# Editing an antibody Fv against the heme exporter subunit CcmA

The target was CcmA, the ATP-binding protein of a heme ABC exporter from Rickettsiales: MLTCSNISAVRNKKLLFSGLGFTIFNGSCLFIRGKNGIGKTSLLKIIANLIPKNSGDIFYNSINIKLALREFYQLIFYIGKTDVLDESCTVLKNLEFWGKLYDQEMNIPASIRTFDLEPYIHTKVYKLSQGFKQKVLLSRLLLCSAKIWLLDEPFNSLDYQAKDILVNLIKARCMQRGIVIIVDHDQNIKIENMSEINLQDFCNDQ

The starting antibody Fv: VH: DVQLQESGPGLVKPSQSLSLTCTVTGYFLYFIILLNWIRQFPGNKLEWMGYIRLNGRTAYNPSLKSRISITRDTSKNQFFLQLNSVTTEDTATYYCAIEILASQYWGQGTLVTVSA VL: DIVLTQSPTIMSVSPGEKVTLTCSASSSIDTLFMYWYQQKPGSSPKVWIYSAKFLASGVPARFSGSGSGTSYSLTISSMEAEDAASYFCLQTDPFSETFGGGTKLELK

Computed backbone of the complex, before any changes:
């Protein structure tokens, strides 16, 4: 289980939120809600240990992550808003790179089939629509062994079929007793046994 | 524990349609990427017939494309094969198989004989 | 369509001997899309090797896969009685999927 205790975040000397606490059990999915600019991405990056928190502690299975950072980095997979695709390479070349990096090459065919990438696997990424680029970015979820998924607005630009695929992958991760944390503003997404927090509830901004 | 069971008539007359059902049981259905139909002829040769994705999209072996239809009923976890205008050359053991990430699960197969 | 050719059709091997099964493609195939299946009499096929070289779960370590382009092989370092089966290669390129004709591996 993952526990955030009394987390606060500051950006540009401004307090974004404080007193944030929650626990996510294995097999659970959490949605972080709130208006744009309130600190949702900052919270997700704090959990990923990509930026510093202002105060508080984060625990995984009752162990403070600061005591076992290397082990924690092996447990998480962060998908942010920044495009990490090599746009001069084909879809297949990008997937081969990630598959080799994560030692999951055997899953590349399955990742291609899961997101319906087949028609464009030999197409250079710069030629793709934003929606198709998002599918390629998300297909990396099948190329990792991480138990904790940290997903920043992963449903953006996806058509209905691709959104349904992503929902099924989240359900599958939870069935394998993983943890999925999602920043999302689309209230139409429903996942069985999901929980929500509204980051507005931890803001002092009037 | 995923299990697949093919069912349907074991005997079909020439020029008629062959219809089979694959029933999938187990609670790993969220992992299903696609369901394949494969047949094995007398003499042991395997032929991929086609697949259907959980979202309903299909792909078919070009040699069968004019005669084949693969459909699904997700509420019952059932998948269907229809092969029209059969001949004695369509006599085979028919399998359904699902892909779950880097794993595949096959049914036990059902023999369909096309004979007058 | 890509044609996969497996030869010989039948191979008889003594216990403990090294076995090499081959699969030749009519045109070049990316190794990611090449699979091997094992089938025992009375049973359905099982995926044995994924993406030319990765063993499926439960496959004994005496098995290995290799190859690239148009030439692929499955190797058993030391033949055991339980390895007697038919072996099929499959290419799963997204636009056509084709099985090889198979090789029946028998214990001498």
């Amino acid at each position: 289980m993952l526990t955030c205790s009394n987390i606060s975040a500051v950006r540009n000397k401004k307090l974004l939120f404080s007193g944030l606490g929650f626990t996510i059990f294995n097999g659970s999915c959490l949605f972080i809600r709130g208006k744009n600019g309130i600190g949702k991405t900052s919270l997700l990056k704090i959990i990923a240990n990509l930026i510093p928190k202002n105060s508080g502690d984060i625990f995984y299975n009752s162990i403070n992550i600061k005591l076992a950072l290397r082990e924690f980095y092996q447990l998480i997979f962060y998908i942010g808003k920044t495009d990490v695709l090599d746009e001069s390479c084909t879809v297949l070349k990008n997937l081969e790179f990630w598959g080799k990096l994560y030692d999951q090459e055997m899953n590349i065919p399955a990742s291609i089939r899961t997101f319906d990438l087949e028609p464009y696997i030999h197409t250079k990424v710069y030629k793709l629509s934003q929606g198709f680029k998002q599918k390629v970015l998300l297909s990396r979820l099948l190329l990792c062994s991480a138990k904790i998924w940290l997903l920043d607005e992963p449903f953006n630009s996806l058509d209905y079929q691709a959104k349904d695929i992503l929902v099924n992958l989240i359900k599958a991760r939870c069935m394998q007793r993983g943890i999925v944390i999602i920043v999302d503003h689309d209230q139409n997404i429903k996942i069985e046994n999901m929980s929500e927090i509204n980051l507005q509830d931890f803001c002092n901004d009037q | 524990d995923v299990q697949l069971q093919e069912s349907g008539p074991g005997l079909v007359k020439p020029s008629q349609s062959l219809s089979l059902t694959c029933t999938v049981t187990g609670y790993f259905l969220y992992f299903i990427i696609l369901l394949n139909w494969i047949r094995q002829f007398p003499g042991n040769k395997l032929e991929w017939m086609g697949y259907i994705r959980l979202n309903g999209r299909t792909a078919y072996n070009p040699s069968l494309k004019s005669r084949i239809s693969i459909t699904r009923d997700t509420s019952k976890n059932q998948f269907f094969l229809q092969l029209n205008s059969v001949t004695t050359e369509d006599t085979a053991t028919y399998y359904c198989a699902i892909e779950i990430l880097a794993s595949q699960y096959w049914g036990q197969g059902t023999l369909v004989t096309v004979s007058a | 369509d890509i044609v996969l050719t497996q030869s010989p059709t039948i191979m008889s091997v003594s216990p403990g001997e090294k076995v090499t099964l081959t699969c030749s493609a009519s045109s070049s195939i990316d190794t990611l899309f090449m699979y091997w299946y094992q089938q025992k009499p009375g049973s359905s096929p099982k995926v044995w090797i994924y993406s030319a070289k990765f063993l499926a779960s439960g496959v004994p370590a005496r098995f290995s896969g290799s190859g690239s382009g148009t030439s692929y092989s499955l190797t058993i370092s030391s033949m055991e009685a339980e390895d007697a089966a038919s072996y099929f290669c499959l290419q799963t390129d997204p636009f056509s999927e084709t099985f090889g004709g198979g090789t029946k591996l028998e214990l001498k």

Binder residues carry HC (heavy chain) or LC (light chain), and all others belong to the target. Numbering runs sequentially along each chain, without an antibody numbering scheme.

The site was largely helical. It took in Glu96, the stretch from Glu105 to Thr114, a loop bearing Asp116 and Glu118, and a helical face from Gln161 to Gln176. Every structure and binding effect described here was computed rather than measured. Each mutant was built from and compared with the best design so far, called the template.

## Mutant 1

HC p.Leu54Met changed a CDR-H2 leucine that only grazed Asn168. The modelled interaction stayed about the same, so the template stood. Methionine packed against Ile165, and HC Asn55 gained a hydrogen bond to Asp116, but these contacts brought no clear benefit.

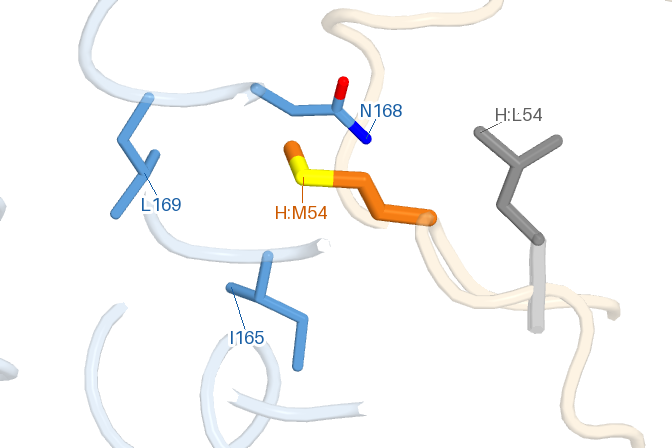
HC p.Leu54Met near target Ile165, Asn168 and Leu169, with the old side chain gray, the new one orange and target residues blue. The close-ups each come from a single predicted structure, whose polar contacts are dashed; the discussion ignores those that don't recur across predictions.

## Mutant 2

In LC p.Asp30Ser/p.Ser51Arg, the original aspartate lay near the like-charged Glu96, and the original serine brushed Met106 and Pro109. The modelled interaction became far weaker, and the mutant was dropped. It could not be placed reliably on the target, so there were no contacts to interpret. Arginine may have been too bulky for serine's place, but the two edits could not be separated.

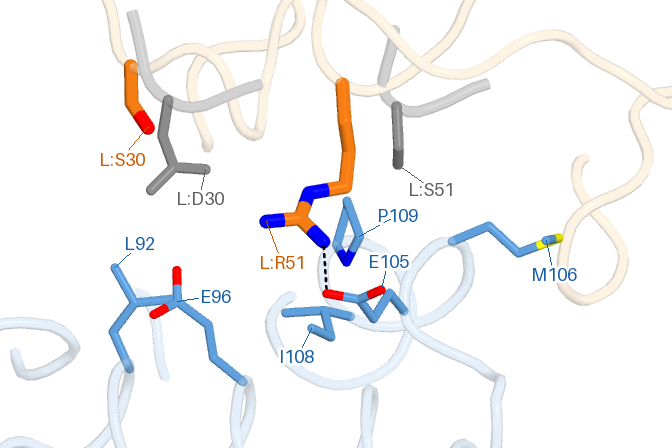
LC p.Asp30Ser/p.Ser51Arg with target Glu96, Glu105, Met106 and Pro109.

## Mutant 3

HC p.Asn55Leu/LC p.Ser51Asp replaced two lightly engaged residues: the asparagine beside Asp116 and Gln161, and the serine beside Met106 and Pro109. A much weaker modelled interaction ruled this pair out.

HC Leu55 packed against Gln161, Asp164 and Ile165, while LC Asp51 skimmed Glu105 and Met106. HC Ile33 lost its packing on Arg113, and LC Phe54 its packing on Met106. A greasy side chain among polar groups, or an acid near Glu105, could have been costly. Both mutants that charged LC position 51 fared badly, though each carried a second edit.

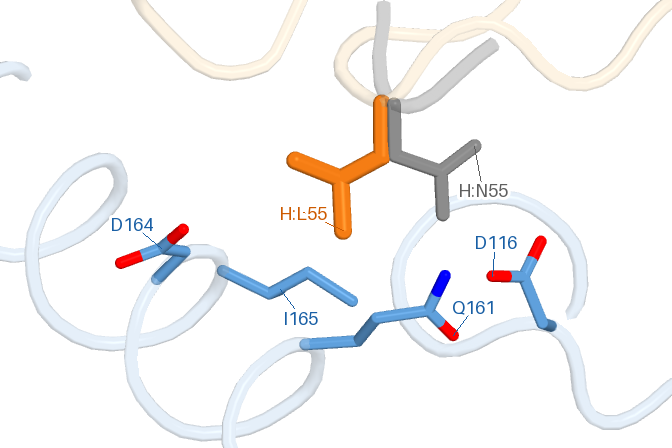
HC p.Asn55Leu with target Asp116, Gln161, Asp164 and Ile165.

## Mutant 4

HC p.Leu54Met/p.Asn55Ser/p.Arg57Asn reworked CDR-H2. The leucine and asparagine had made only glancing contacts, whereas the arginine formed a salt bridge with Asp116. The modelled interaction got stronger, and this became the template.

HC Ser55 hydrogen-bonded to Asp116, made a backbone hydrogen bond with Gln161 and packed against Ile165. HC Asn57 bonded to both Asp116 and Gln161, and HC Met54 rested on Leu169. Elsewhere, LC Glu97 gained a salt bridge with Arg113, and HC Tyr30 left Lys171. A network of short polar side chains plausibly outweighed the lost salt bridge. Since methionine alone had changed little, the gain probably needed at least one of the other edits.

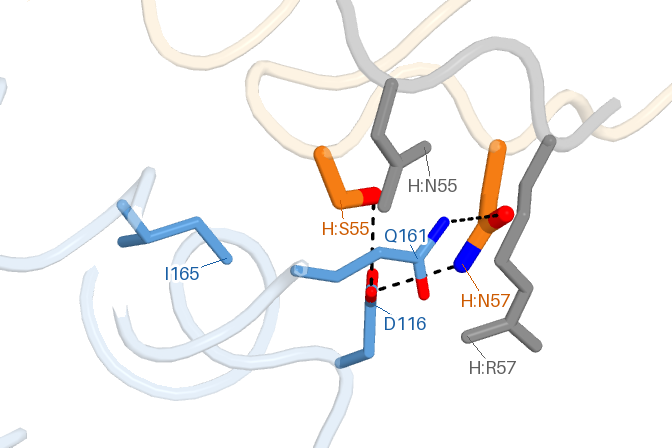
HC p.Asn55Ser/p.Arg57Asn with target Asp116, Gln161 and Ile165.

## Mutant 5

HC p.Phe28Pro/LC p.Asp30Asn altered a phenylalanine lying against Met175 and the aspartate near Glu96. With a stronger modelled interaction, this mutant took over as template.

HC Pro28 kept the Met175 contact, and HC Tyr27 joined it. LC Asn30 hydrogen-bonded to Glu96. Swapping an acid for a similarly sized amide can turn repulsion into attraction, but the proline may also have contributed. Removing the charge had not sufficed in mutant 2, where serine accompanied LC Arg51.

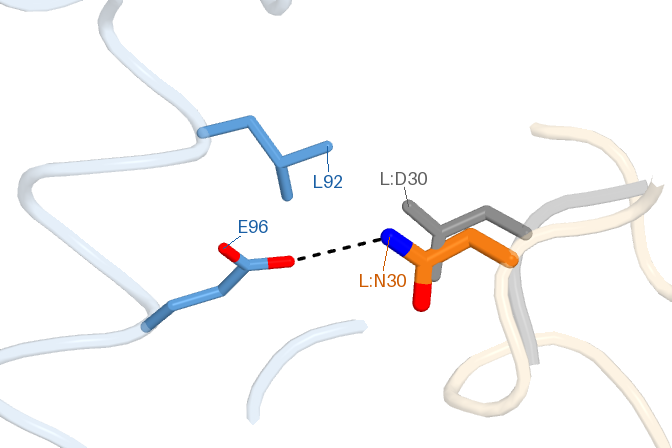
LC p.Asp30Asn with target Leu92 and Glu96.

## Mutant 6

LC p.Leu32Val shortened a CDR-L1 residue that lay against Glu96, Glu105 and Ile108. Little changed in the modelled interaction, and leucine stayed. Valine retained only Ile108, suggesting that leucine's contacts with the two glutamates added little.

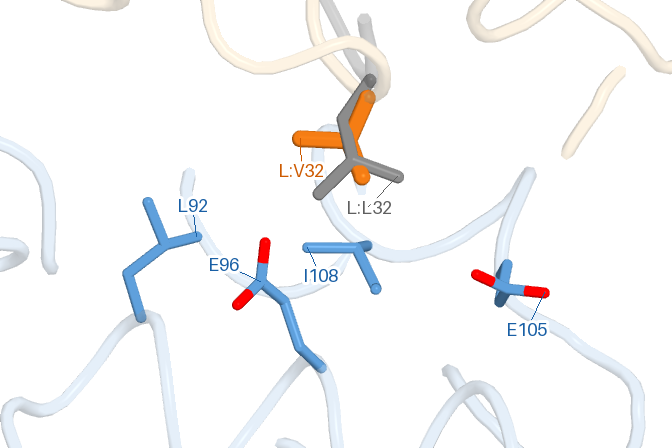
LC p.Leu32Val with target Leu92, Glu96, Glu105 and Ile108.

## Mutant 7

HC p.Arg53Ile replaced an arginine that made salt bridges with both Asp116 and Glu118. The modelled interaction weakened, so arginine was retained. Isoleucine merely brushed Arg113 and Asp116. This single edit suggested that the acidic loop favored a long, positively charged partner here.

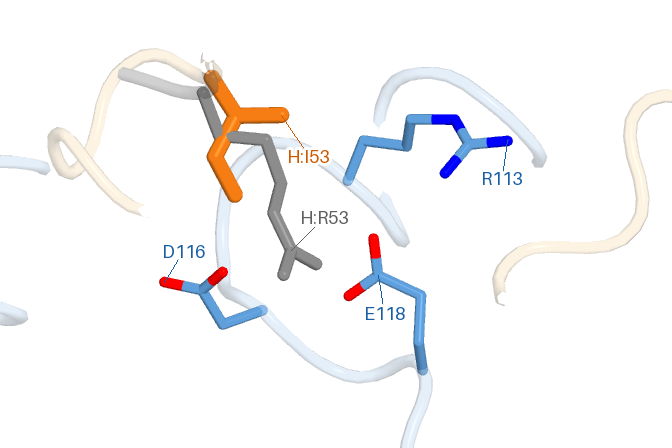
HC p.Arg53Ile with target Arg113, Asp116 and Glu118.

## Mutant 8

HC p.Tyr27Leu/HC p.Phe31Tyr/LC p.Phe95Glu changed three aromatics. HC Tyr27 had touched Met175, HC Phe31 had spanned Asn168, Lys171, Ala172 and Met175, and LC Phe95 had covered Glu118 and Pro119. The modelled interaction was essentially unchanged, as was the template.

HC Leu27 and LC Glu95 made no lasting contact. HC Tyr31 packed on Ala172 and hydrogen-bonded to Gln176, while HC Asn57 regained a bond to Gln161. The new bonds may have offset the lost packing, or that packing may have mattered little.

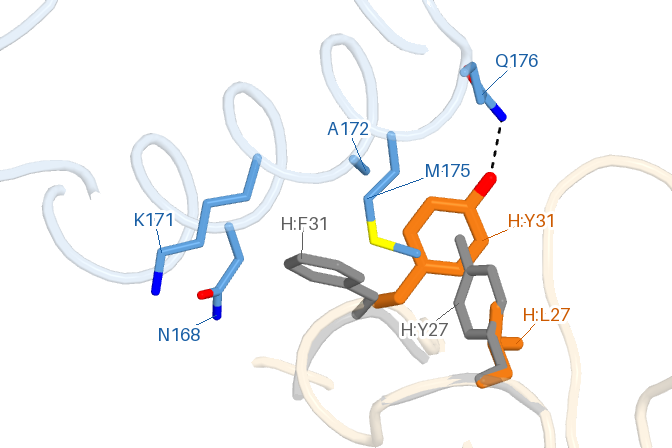
HC p.Tyr27Leu/p.Phe31Tyr with target Asn168, Lys171, Ala172, Met175 and Gln176.

## Mutant 9

HC p.Tyr30Ala trimmed a CDR-H1 tyrosine that by now only skirted Asn168. This strengthened the modelled interaction, and the alanine was carried forward. It touched Asn168 just as lightly, so the contacts did not explain the gain. Removing a large, underused ring may have let the loop settle more easily.

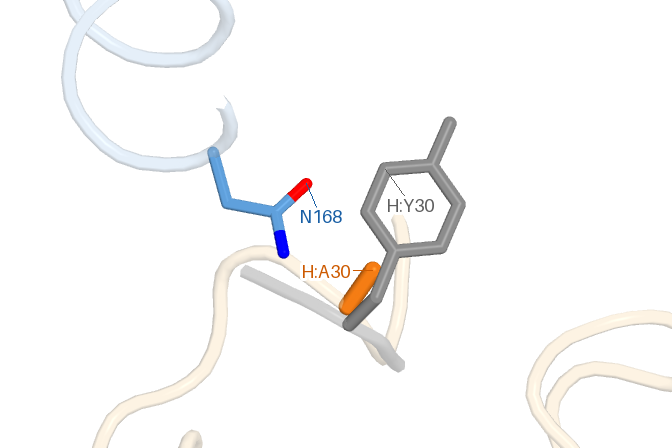
HC p.Tyr30Ala with target Asn168.

## Mutant 10

In HC p.Phe31Ile/LC p.Thr92Gln, the phenylalanine had lain across Asn168, Lys171, Ala172 and Met175, and the threonine had bound Arg113 through backbone and side-chain hydrogen bonds. The modelled interaction came out weaker, leaving the template in place.

HC Ile31 kept all its partners except Lys171, while LC Gln92 hardly reached Arg113. Either the lost ring or the lost hydrogen bonds could have been responsible.

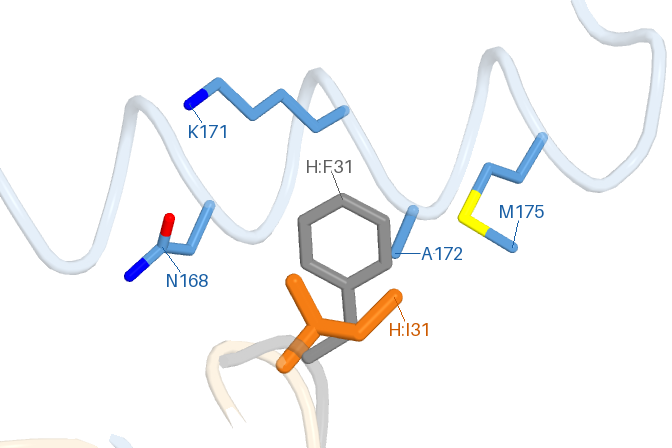
HC p.Phe31Ile with target Asn168, Lys171, Ala172 and Met175.

## Mutant 11

HC p.Ala102Pro changed a CDR-H3 alanine that had a backbone hydrogen bond with Asn107. The modelled interaction held roughly steady, and the edit was not adopted. Proline, which lacks a backbone NH, made no persistent contact. New packing of HC Ile33 on Thr114 and HC Leu101 on Ala110 perhaps compensated.

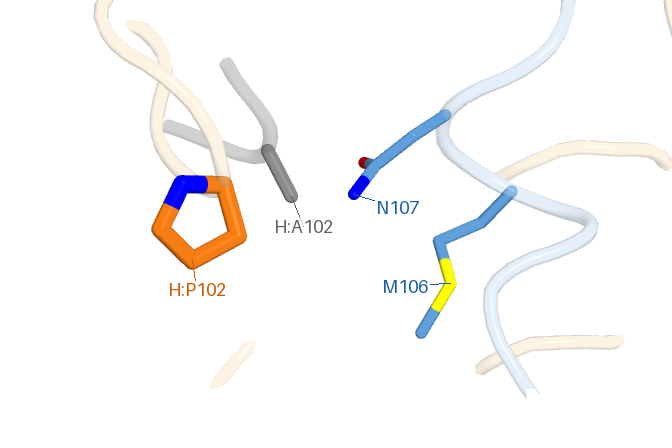
HC p.Ala102Pro with target Met106 and Asn107.

## Mutant 12

HC p.Ala30Leu/HC p.Asn57His/LC p.Tyr50Gly replaced the alanine near Asn168, the asparagine bonded to Asp116 and a framework tyrosine that grazed Met106. The result was a weaker modelled interaction, and none was kept.

HC Leu30 packed on Asn168, but HC His57 lost the Asp116 bond and LC Gly50 had no stable contact. LC Asn30 also lost its bond to Glu96, and LC Thr92 its bonds to Arg113. These scattered losses suggested a shifted fit, which could not be traced to one edit.

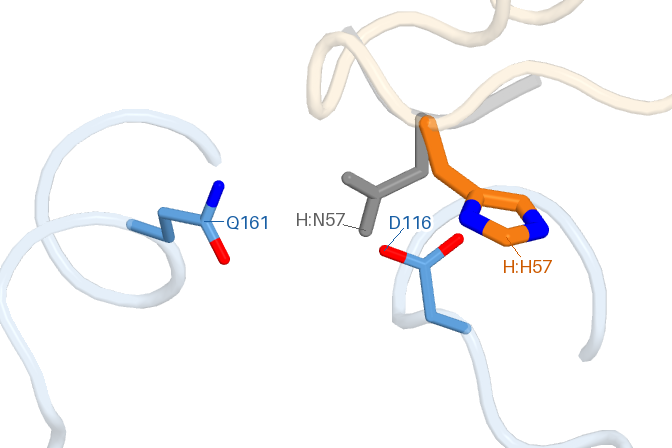
HC p.Asn57His with target Asp116 and Gln161.

## Mutant 13

HC p.Ala102Pro/LC p.Phe54Tyr/LC p.Glu97Trp altered the alanine bonded to Asn107, a phenylalanine against Glu105 and Met106, and the glutamate paired with Arg113. No real change in the modelled interaction followed, so the template remained.

LC Tyr54 kept its packing and added a hydrogen bond to Glu105, LC Trp97 lay against Arg113, and HC Pro102 again disengaged. HC Tyr51 gained a bond to Glu118, while LC Thr92 lost one to Arg113. Aromatic rings can pair well with arginine, so gains and losses may have balanced.

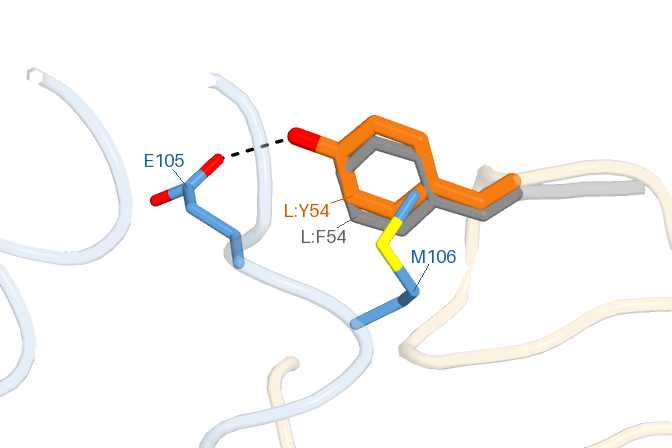
LC p.Phe54Tyr with target Glu105 and Met106.

## Mutant 14

HC p.Ser55Asn/HC p.Glu99Arg/LC p.Leu32Tyr changed the serine linking Asp116, Gln161 and Ile165, a glutamate lightly touching Ala110 and Arg113, and the leucine against Glu96 and Ile108. The modelled interaction got weaker, and the mutant was set aside.

HC Asn55 kept only the Asp116 bond, and HC Asn57 lost its own. HC Arg99 brought a positive charge close to Arg113. LC Tyr32 broadened its packing and hydrogen-bonded to Glu105, but repulsion and a thinner CDR-H2 network probably outweighed such gains.

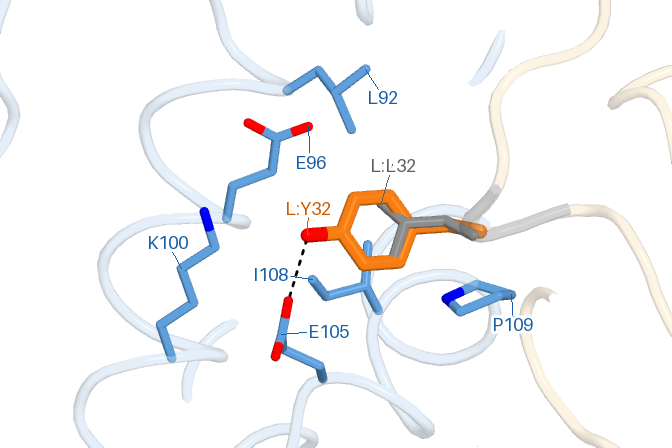
LC p.Leu32Tyr with target Glu96, Glu105, Ile108 and Pro109.

## Mutant 15

HC p.Ala102Pro/HC p.Gln104Tyr/LC p.Glu97Trp replaced the alanine bonded to Asn107, a glutamine with no regular partner, and the glutamate paired with Arg113. The modelled interaction was neither clearly stronger nor weaker, and the template was kept.

HC Tyr104 hydrogen-bonded to Arg113 and LC Trp97 packed against it, while LC Thr92 lost its bonds there. HC Pro102 only brushed Asn107. Arg113 seemed to have traded partners without net benefit.

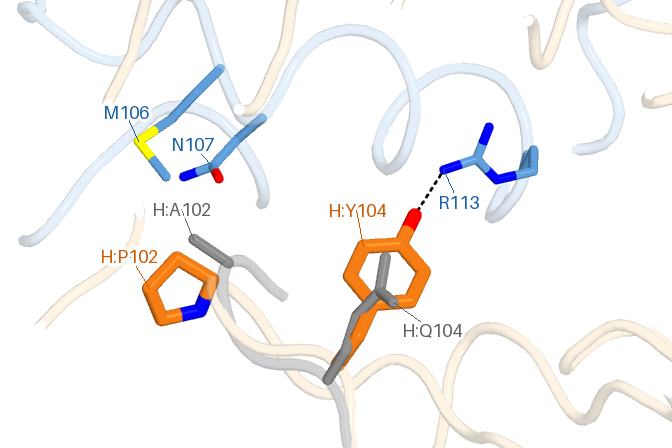
HC p.Ala102Pro/p.Gln104Tyr with target Met106, Asn107 and Arg113.

## What the target wanted

Mutant 9 was the best design, with a confidently modelled interface and a far stronger predicted interaction than the starting Fv. It carried HC p.Phe28Pro/p.Tyr30Ala/p.Leu54Met/p.Asn55Ser/p.Arg57Asn and LC p.Asp30Asn.

Its sequence: VH: DVQLQESGPGLVKPSQSLSLTCTVTGYPLAFIILLNWIRQFPGNKLEWMGYIRMSGNTAYNPSLKSRISITRDTSKNQFFLQLNSVTTEDTATYYCAIEILASQYWGQGTLVTVSA VL: DIVLTQSPTIMSVSPGEKVTLTCSASSSINTLFMYWYQQKPGSSPKVWIYSAKFLASGVPARFSGSGSGTSYSLTISSMEAEDAASYFCLQTDPFSETFGGGTKLELK

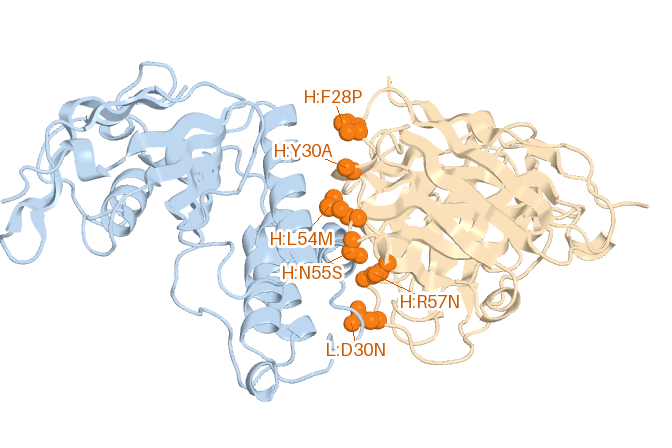
The final complex, with the target pale blue, the binder pale orange and side chains that differ from the start as orange spheres.

The predictions favored arginine at HC 53, facing Asp116 and Glu118, and a small residue at HC 30, each supported by a single edit. Combined edits pointed to short, neutral, polar residues at HC 55 and 57, around Asp116 and Gln161, and to an amide at LC 30 beside Glu96.

Arg113 was held by LC Thr92 and LC Glu97, although aromatic partners gave comparable predictions. Nonpolar side chains supplied the surrounding packing: HC Phe31 near Ala172 and Met175, HC Leu101 on Leu142, LC Leu32 on Ile108, LC Phe33 on Pro109 and Ile112, and LC Phe54 on Met106.

The predictions argued against losing HC Arg53. Less firmly, because other edits came with them, they disfavored a charge at LC 51, leucine at HC 55 and a positive residue at HC 99 beside Arg113.